Nanobody mutations against a DUF4365 protein

The target is a DUF4365 domain-containing protein from the FCB group.

Target sequence: MYIFEISAPRGFGEVWAHGHLKGLVPALQKPSKEIDPNYSGQYDFVMDKKIRIEVKASRAVDFESNEPLYVKALSSDSPKRFNMNFQQLKTYCCDVFIWVAVWRNEIKYWVLSSHEVENDANYSPGQHRGNEGEGQLHLNERNISQYDKYRVASDQLKSAIRKAYKRQMTQTAK

Starting nanobody, numbered sequentially along the chain: DVQLQASGGGSVQAGGSLRLSCVASQNISNIYEVGWYRQVPGSQRERVALIRNGVAGYAGSVEGRFTISRDNAKNSIYLQMNNLKPEDSAVYYCRARNENSYWGQGTQVTVSS

Predicted starting complex, target first:
Amino acid sequence: MYIFEISAPRGFGEVWAHGHLKGLVPALQKPSKEIDPNYSGQYDFVMDKKIRIEVKASRAVDFESNEPLYVKALSSDSPKRFNMNFQQLKTYCCDVFIWVAVWRNEIKYWVLSSHEVENDANYSPGQHRGNEGEGQLHLNERNISQYDKYRVASDQLKSAIRKAYKRQMTQTAK
Amino acid sequence: DVQLQASGGGSVQAGGSLRLSCVASQNISNIYEVGWYRQVPGSQRERVALIRNGVAGYAGSVEGRFTISRDNAKNSIYLQMNNLKPEDSAVYYCRARNENSYWGQGTQVTVSS
């Protein structure tokens, strides 16, 4: 039942998530200045030549464990308290976020517009006074269900990205 | 720190046109998103139009009638409003956004039947 083991730092985990997502959604393209003249490395993928996508990956880990990451990762049905953090959420740089959460036995996906992330109640904008474009999200057993409406199966990722982009570009609130 | 100055509001008859302008105090070429919002007394401010990484988006109520544009050389953001309706009456605010969000002071648009 164990899908895979992640033993690398968070940055290596994101490299894995990029490859994984390209396999699931071949329509994801590398960003380029031809598509986006202002591109300088600030987001991870482009889809449909216009949808700018940032990928964030994290592992669901035992909140109380001091063990190595591959030991403290939890099964999705574990009763234990967990901690799953998404950092450096730069909502001004992209249109759509894909969150990839790695449990010991499965991978879960959420697709949100940047507007939805920025206005989420659990989003903590900026760690420094005046840095409002970069934030964090701390997910745990108590708040994870609030995001069920953004949860998608792997075979629905392409359509979810398009739907989130539509919400990003046409939403009138705030 | 970017300061935005909005102008171009006024009174027009239904079916008329107005062009709103928003001038930034400094270079806006690195601004990721620019937009126009409007607010009617007693309501929340609503987004009317945006340009995000060169792509324009519009609220359904104004699509086909309003056009947002930006001129980076003039540090300016524009909203061309055609075929105005009484429900378009509001205070209009420009917004520019990077790591921070900057707002204009607002300009009143009044459309009479």

Every structure and binding outcome here comes from computation, and none from experiment.

1. Q: What happens when the binder's Tyr32, a CDR1 residue resting against target Tyr92 and Cys93, changes to Trp? A: Computed binding goes down sharply, and the variant has no reliable placement on the target. The larger indole ring may not fit the space that tyrosine occupies.

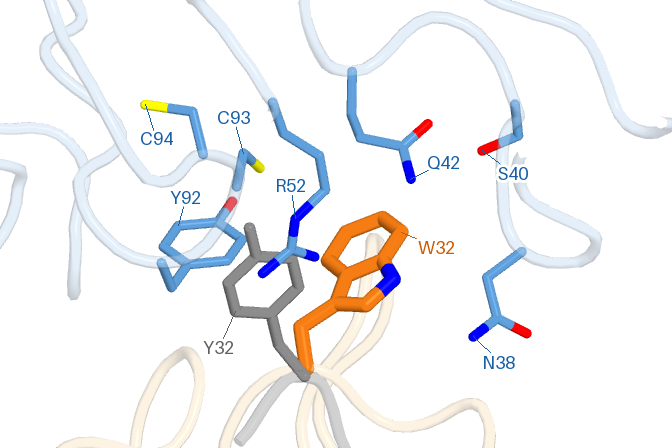
Tyr32 to Trp near target Tyr92 and Cys93, with the old side chain gray, the new one orange and target residues blue. The close-ups each come from a single predicted structure, whose polar contacts are dashed; the description keeps to bonds found in a majority of the models.

2. Q: In CDR2, Asn53 hydrogen-bonds to target Arg52, and Tyr58 grazes target Met169 and Thr170. How do Asn53 to Arg and Tyr58 to Leu fare together? A: The pair is expected to hurt badly, leaving no dependable pose. An arginine facing the target's arginine could be repelled, though neither mutation is tested alone.

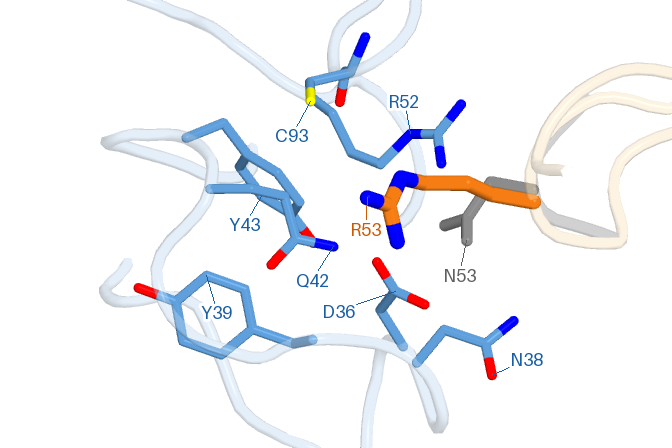
Asn53 to Arg, overlaid on the parent's pose, near target Asp36, Asn38 and Arg52.

3. Q: Glu99 in CDR3 lies against target Tyr92 and makes a backbone hydrogen bond with target Gly133. What does Glu99 to Pro do? A: Computed binding goes far down, and the docking becomes uncertain. Proline lacks a backbone NH and restricts the loop's shape, either of which could disturb the pairing with Gly133.

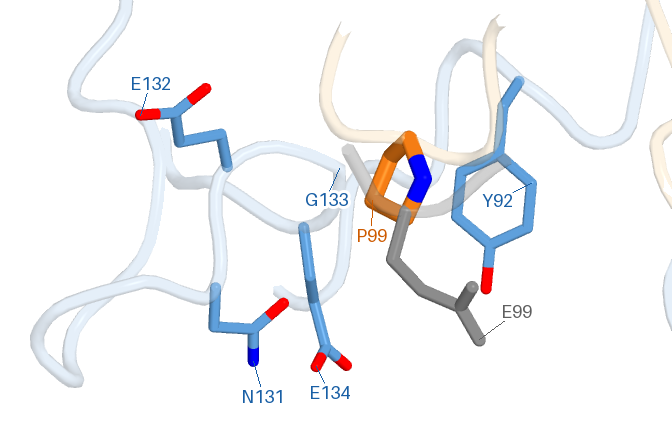
Glu99 to Pro, overlaid on the parent's pose, near target Tyr92 and Gly133.

4. Q: What comes of Tyr32 to Thr with Val55 to Arg, where the tyrosine touches target Tyr92 and Cys93 and the CDR2 valine touches target Met169? A: Computed binding goes up, and this variant becomes the parent. Thr32 only brushes Tyr92, while Arg55 lies against target Lys50. The binder's Glu33 and Arg47 both gain hydrogen bonds to target His115. A small shift in seating may explain the gain, but it cannot be credited to either mutation alone.

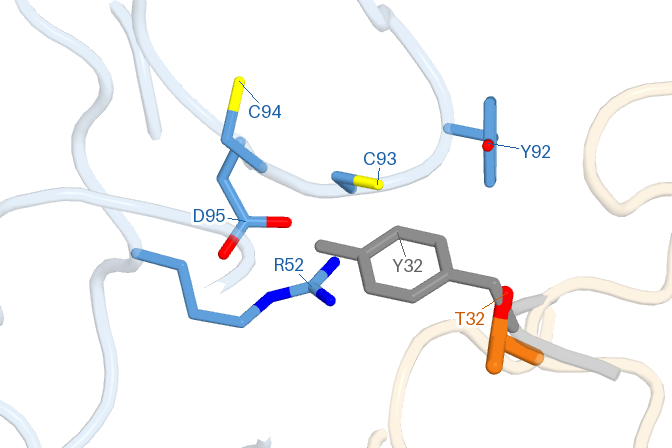
Tyr32 to Thr near target Tyr92 and Cys93.

5. Q: Arg97 in CDR3 hydrogen-bonds to target Thr91, presses against target Tyr92 and forms a salt bridge with target Glu118. What if Arg97 to Val is combined with Glu99 to Tyr, at the residue touching target Tyr92 and Gly133? A: A large drop in computed binding follows, with no trustworthy pose. Valine cannot supply arginine's polar contacts, although the tyrosine may share the blame.

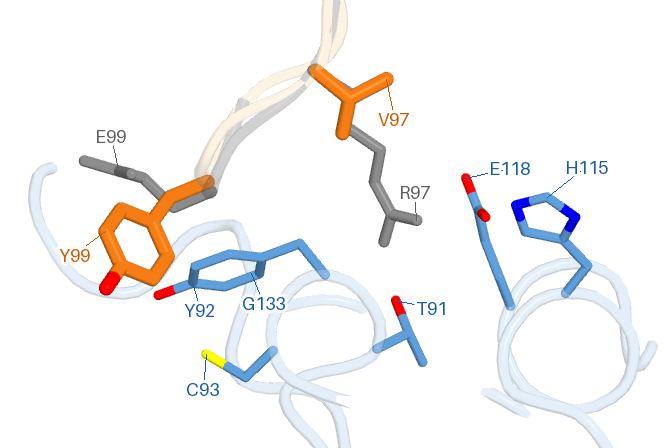
Arg97 to Val and Glu99 to Tyr, overlaid on the parent's pose, near target Tyr92, Glu118 and Gly133.

6. Q: How does Glu99 to Asp, which keeps the charge, fare at the contact with target Tyr92 and Gly133? A: It is expected to hurt greatly, and the complex is no longer well defined. Charge alone is evidently insufficient. Glutamate's extra methylene may help it lie against Tyr92 or keep the loop in shape.

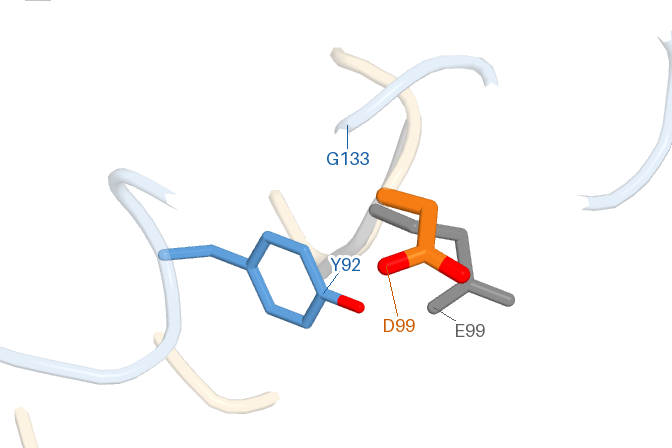
Glu99 to Asp, overlaid on the parent's pose, near target Tyr92 and Gly133.

7. Q: Leu50 in CDR2 makes a hydrophobic contact with target Met169. What is the effect of Leu50 to Tyr? A: Computed binding goes down steeply, and no convincing arrangement emerges. The long, rigid ring may crowd a spot that suits a more compact aliphatic side chain.

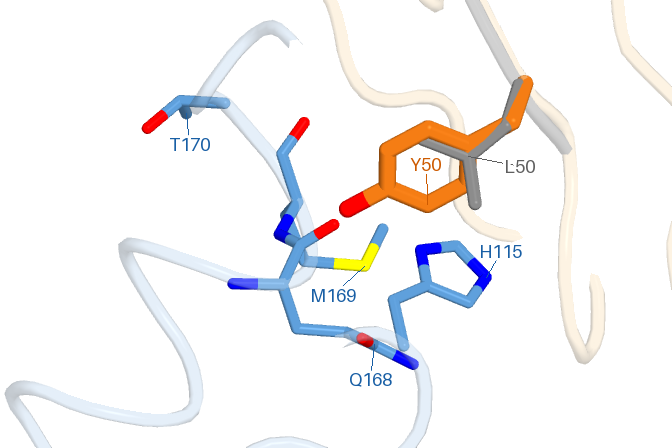
Leu50 to Tyr, overlaid on the parent's pose, near target His115 and Met169.

8. Q: The binder's Arg52, in CDR2, hydrogen-bonds to the backbone of target Thr91 and Cys94, forms a salt bridge with target Asp95 and touches target Gln168. It also sits near the like charge of the target's own Arg52. What follows from Arg52 to Tyr? A: This mutation is expected to hurt severely, and the pose becomes unreliable. Tyrosine cannot reproduce that polar network, but its stiff ring may also simply fit poorly.

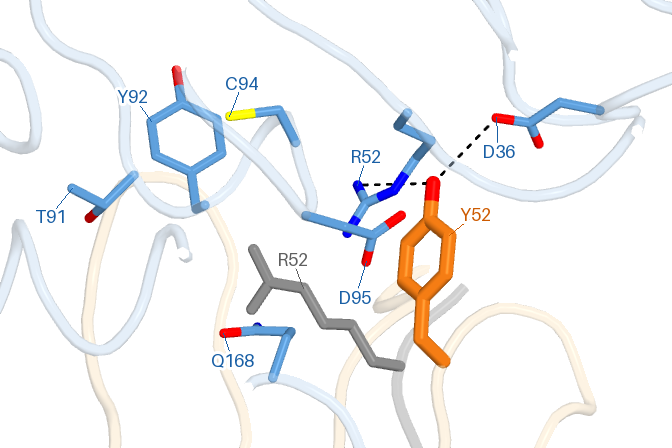
Binder Arg52 to Tyr near target Arg52, Cys94, Asp95 and Gln168.

9. Q: In this parent, Asn53 hydrogen-bonds to target Asp36 and Asn38 and touches target Arg52, while Asn100 in CDR3 touches target Glu132. What about Asn53 to Tyr with Asn100 to His? A: Computed binding goes down a long way, without a settled pose. Losing the small amide that bonds to the target's loop is a plausible cause, but the two effects cannot be separated.

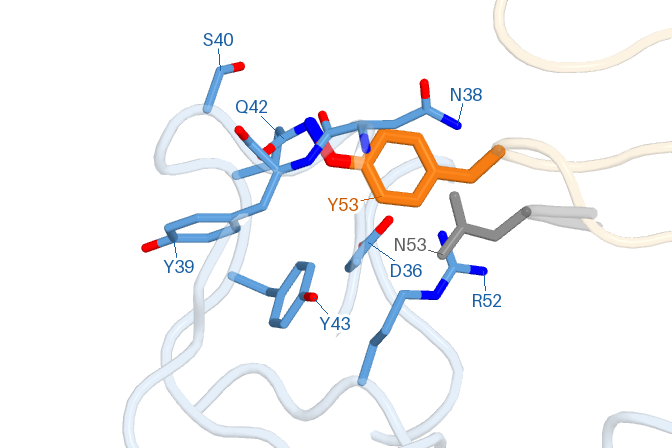
Asn53 to Tyr near target Asp36, Asn38 and Arg52.

10. Q: Asn98 in CDR3 only skims target Tyr92. What does Asn98 to Asp bring? A: Computed binding goes down. Asp98 keeps the same faint touch, so the contacts do not explain the loss. The added negative charge may be unwelcome beside the binder's Glu99.

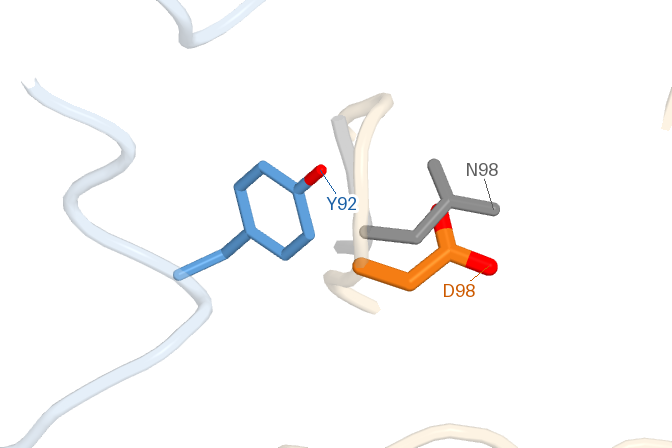
Asn98 to Asp near target Tyr92.

11. Q: How does Leu50 to Asp play out at the contact with target Met169? A: It is expected to hurt a great deal, with the binder's position left in doubt. Placing a carboxylate against methionine probably costs both hydrophobic contact and hydration. Together with the tyrosine result, this suggests that size and polarity both matter here.

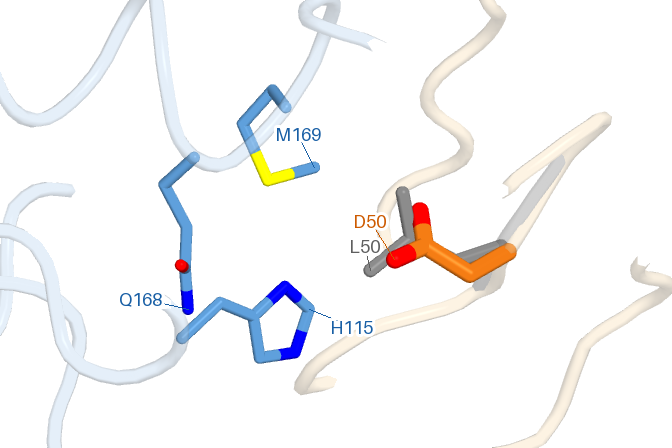
Leu50 to Asp, overlaid on the parent's pose, near target His115 and Met169.

12. Q: Arg97 reaches target Thr91, Tyr92 and Glu118. What happens with Arg97 to Asn on its own? A: Down goes computed binding, by a wide margin, and no credible pose remains. Asparagine can form hydrogen bonds, but it is probably too short to span these residues and has no charge to pair with Glu118.

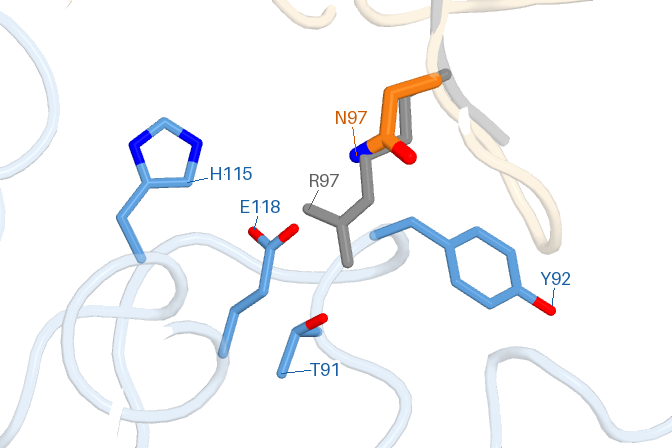
Arg97 to Asn, overlaid on the parent's pose, near target Thr91, Tyr92 and Glu118.

13. Q: Gly57 in CDR2 has a glancing contact with target Met169, as Asn98 does with target Tyr92. How do Gly57 to Tyr and Asn98 to Ile perform together? A: They are expected to hurt heavily, and the docking is unresolved. There may be no room for a ring in place of glycine, or isoleucine may distort CDR3. This variant cannot tell these possibilities apart.

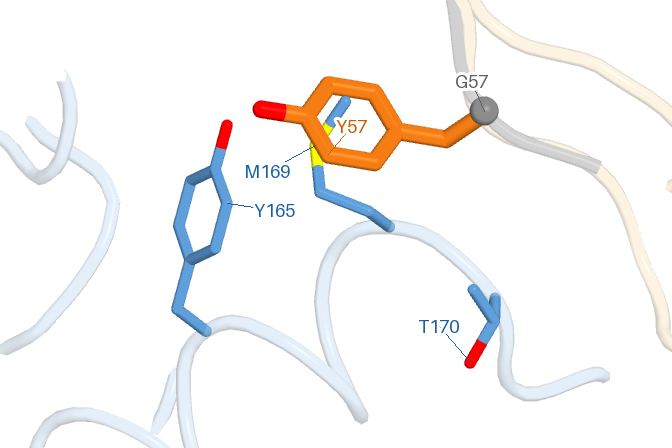
Gly57 to Tyr, overlaid on the parent's pose, near target Tyr165, Met169 and Thr170.

14. Q: What does Arg97 to Tyr do at the site formed by target Thr91, Tyr92 and Glu118? A: Computed binding again goes far down, with no secure placement. A ring could in principle stack on Tyr92, but that apparently cannot replace arginine's flexible reach and salt bridge.

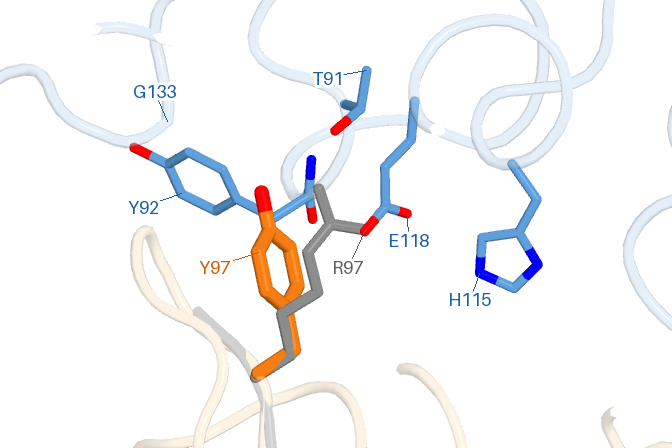
Arg97 to Tyr, overlaid on the parent's pose, near target Thr91, Tyr92 and Glu118.

15. Q: The parent's Tyr58 makes a backbone-to-backbone hydrogen bond with target Met169. What is the result of Tyr58 to Gln? A: It is expected to help, and the variant becomes the new parent. Gln58 keeps the same bond, which needs no particular side chain. The contacts leave the gain unexplained, though a slimmer residue may let this stretch settle more easily.

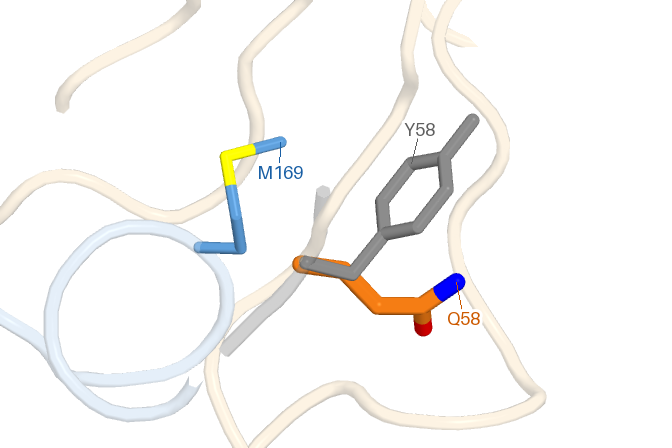
Tyr58 to Gln near target Met169.

16. Q: In the new parent, Arg97 still engages target Thr91, Tyr92 and Glu118. How does Arg97 to His compare? A: Computed binding goes down markedly, and the pose cannot be trusted. Histidine is shorter and mostly uncharged at neutral pH, so it likely shares the shortcomings of the other replacements here.

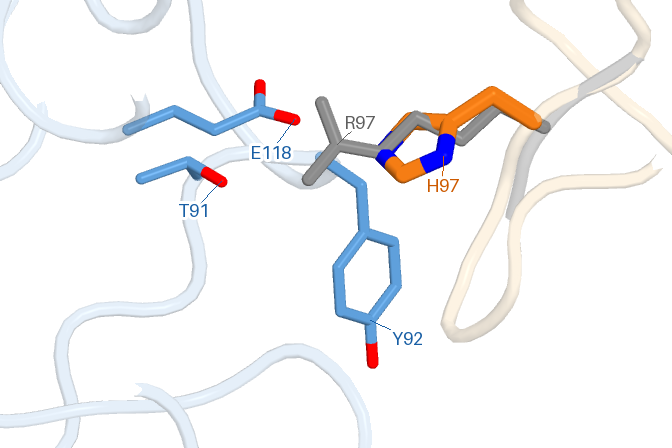
Arg97 to His, overlaid on the parent's pose, near target Thr91, Tyr92 and Glu118.

17. Q: Gln58 pairs with the backbone of target Met169, while Glu99 pairs with that of target Gly133 and touches target Tyr92 and Glu132. What if Gln58 to Tyr accompanies Glu99 to Pro? A: The combination is expected to hurt substantially, leaving no clear binding mode. Proline is probably the main cause, since it had this effect alone, whereas earlier parents docked with Tyr58.

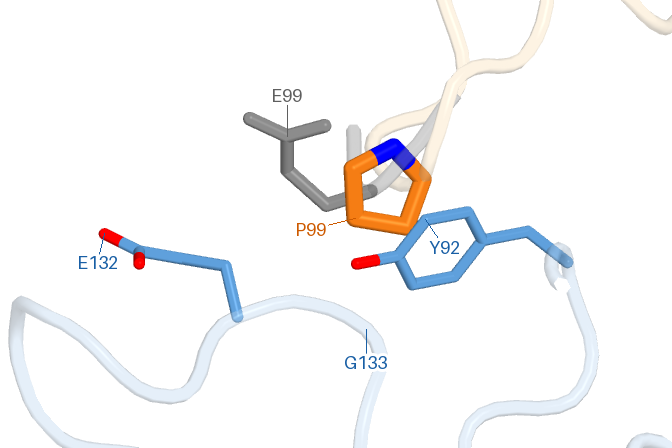
Glu99 to Pro, overlaid on the parent's pose, near target Tyr92, Glu132 and Gly133.

18. Q: The binder's Arg52 has polar contacts with target Thr91, Cys94 and Asp95, touches target Gln168 and Met169, and remains close to target Arg52. What does Arg52 to Met do? A: Computed binding goes up, and the mutation is kept. Met52 retains only the contact with Met169, and the binder's Glu33 now lies near the like-charged target Glu118. Relief of arginine–arginine repulsion may outweigh the lost bonds. Tyrosine also removed the charge, so methionine's slim, flexible shape probably matters too.

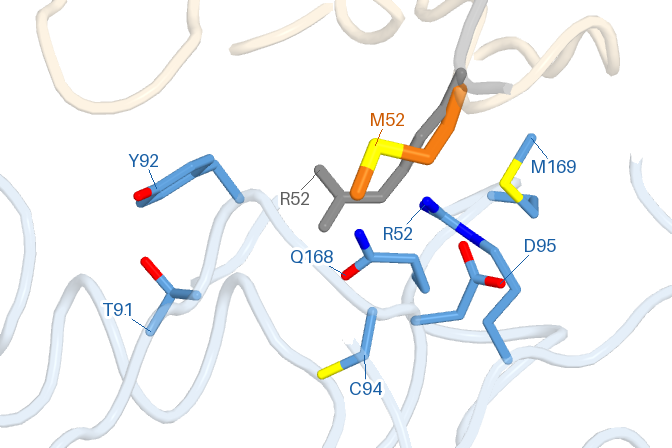
Binder Arg52 to Met near target Arg52, Asp95 and Met169.

The best design overall carries Tyr32 to Thr, Arg52 to Met, Val55 to Arg and Tyr58 to Gln. Its computed binding is far above that of the start, and its interface is predicted with confidence.

Final sequence: DVQLQASGGGSVQAGGSLRLSCVASQNISNITEVGWYRQVPGSQRERVALIMNGRAGQAGSVEGRFTISRDNAKNSIYLQMNNLKPEDSAVYYCRARNENSYWGQGTQVTVSS

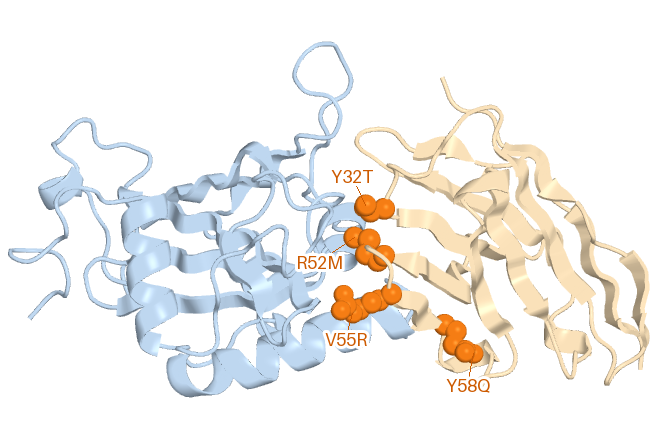
The final complex, with the target pale blue, the binder pale orange and side chains that differ from the start as orange spheres.

What does this target want from a binder? In CDR3, the predictions favor a long, positive Arg97 reaching target Thr91, Tyr92 and Glu118, with the binder's Arg95 also pairing with Glu118. They favor full-length Glu99 against target Tyr92 and Glu132, and neutral Asn98 over aspartate.

In CDR2, they favor nonaromatic, hydrophobic Leu50 and Met52 against target Met169, and Gln58 bonding to its backbone. The small amide of Asn53 suits target Asp36 and Asn38, although it was never changed alone. Thr32 and Arg55 are supported only as a pair. The binder's Glu33 and Arg47 hydrogen-bond to target His115, and Arg47 and Gly60 also bond to the backbone of the target's Gln168 to Gln171 stretch.

The predictions argue against tryptophan at binder position 32, tyrosine at 50 or 52, aspartate at 50, short or aromatic replacements for Arg97, and proline or aspartate at 99.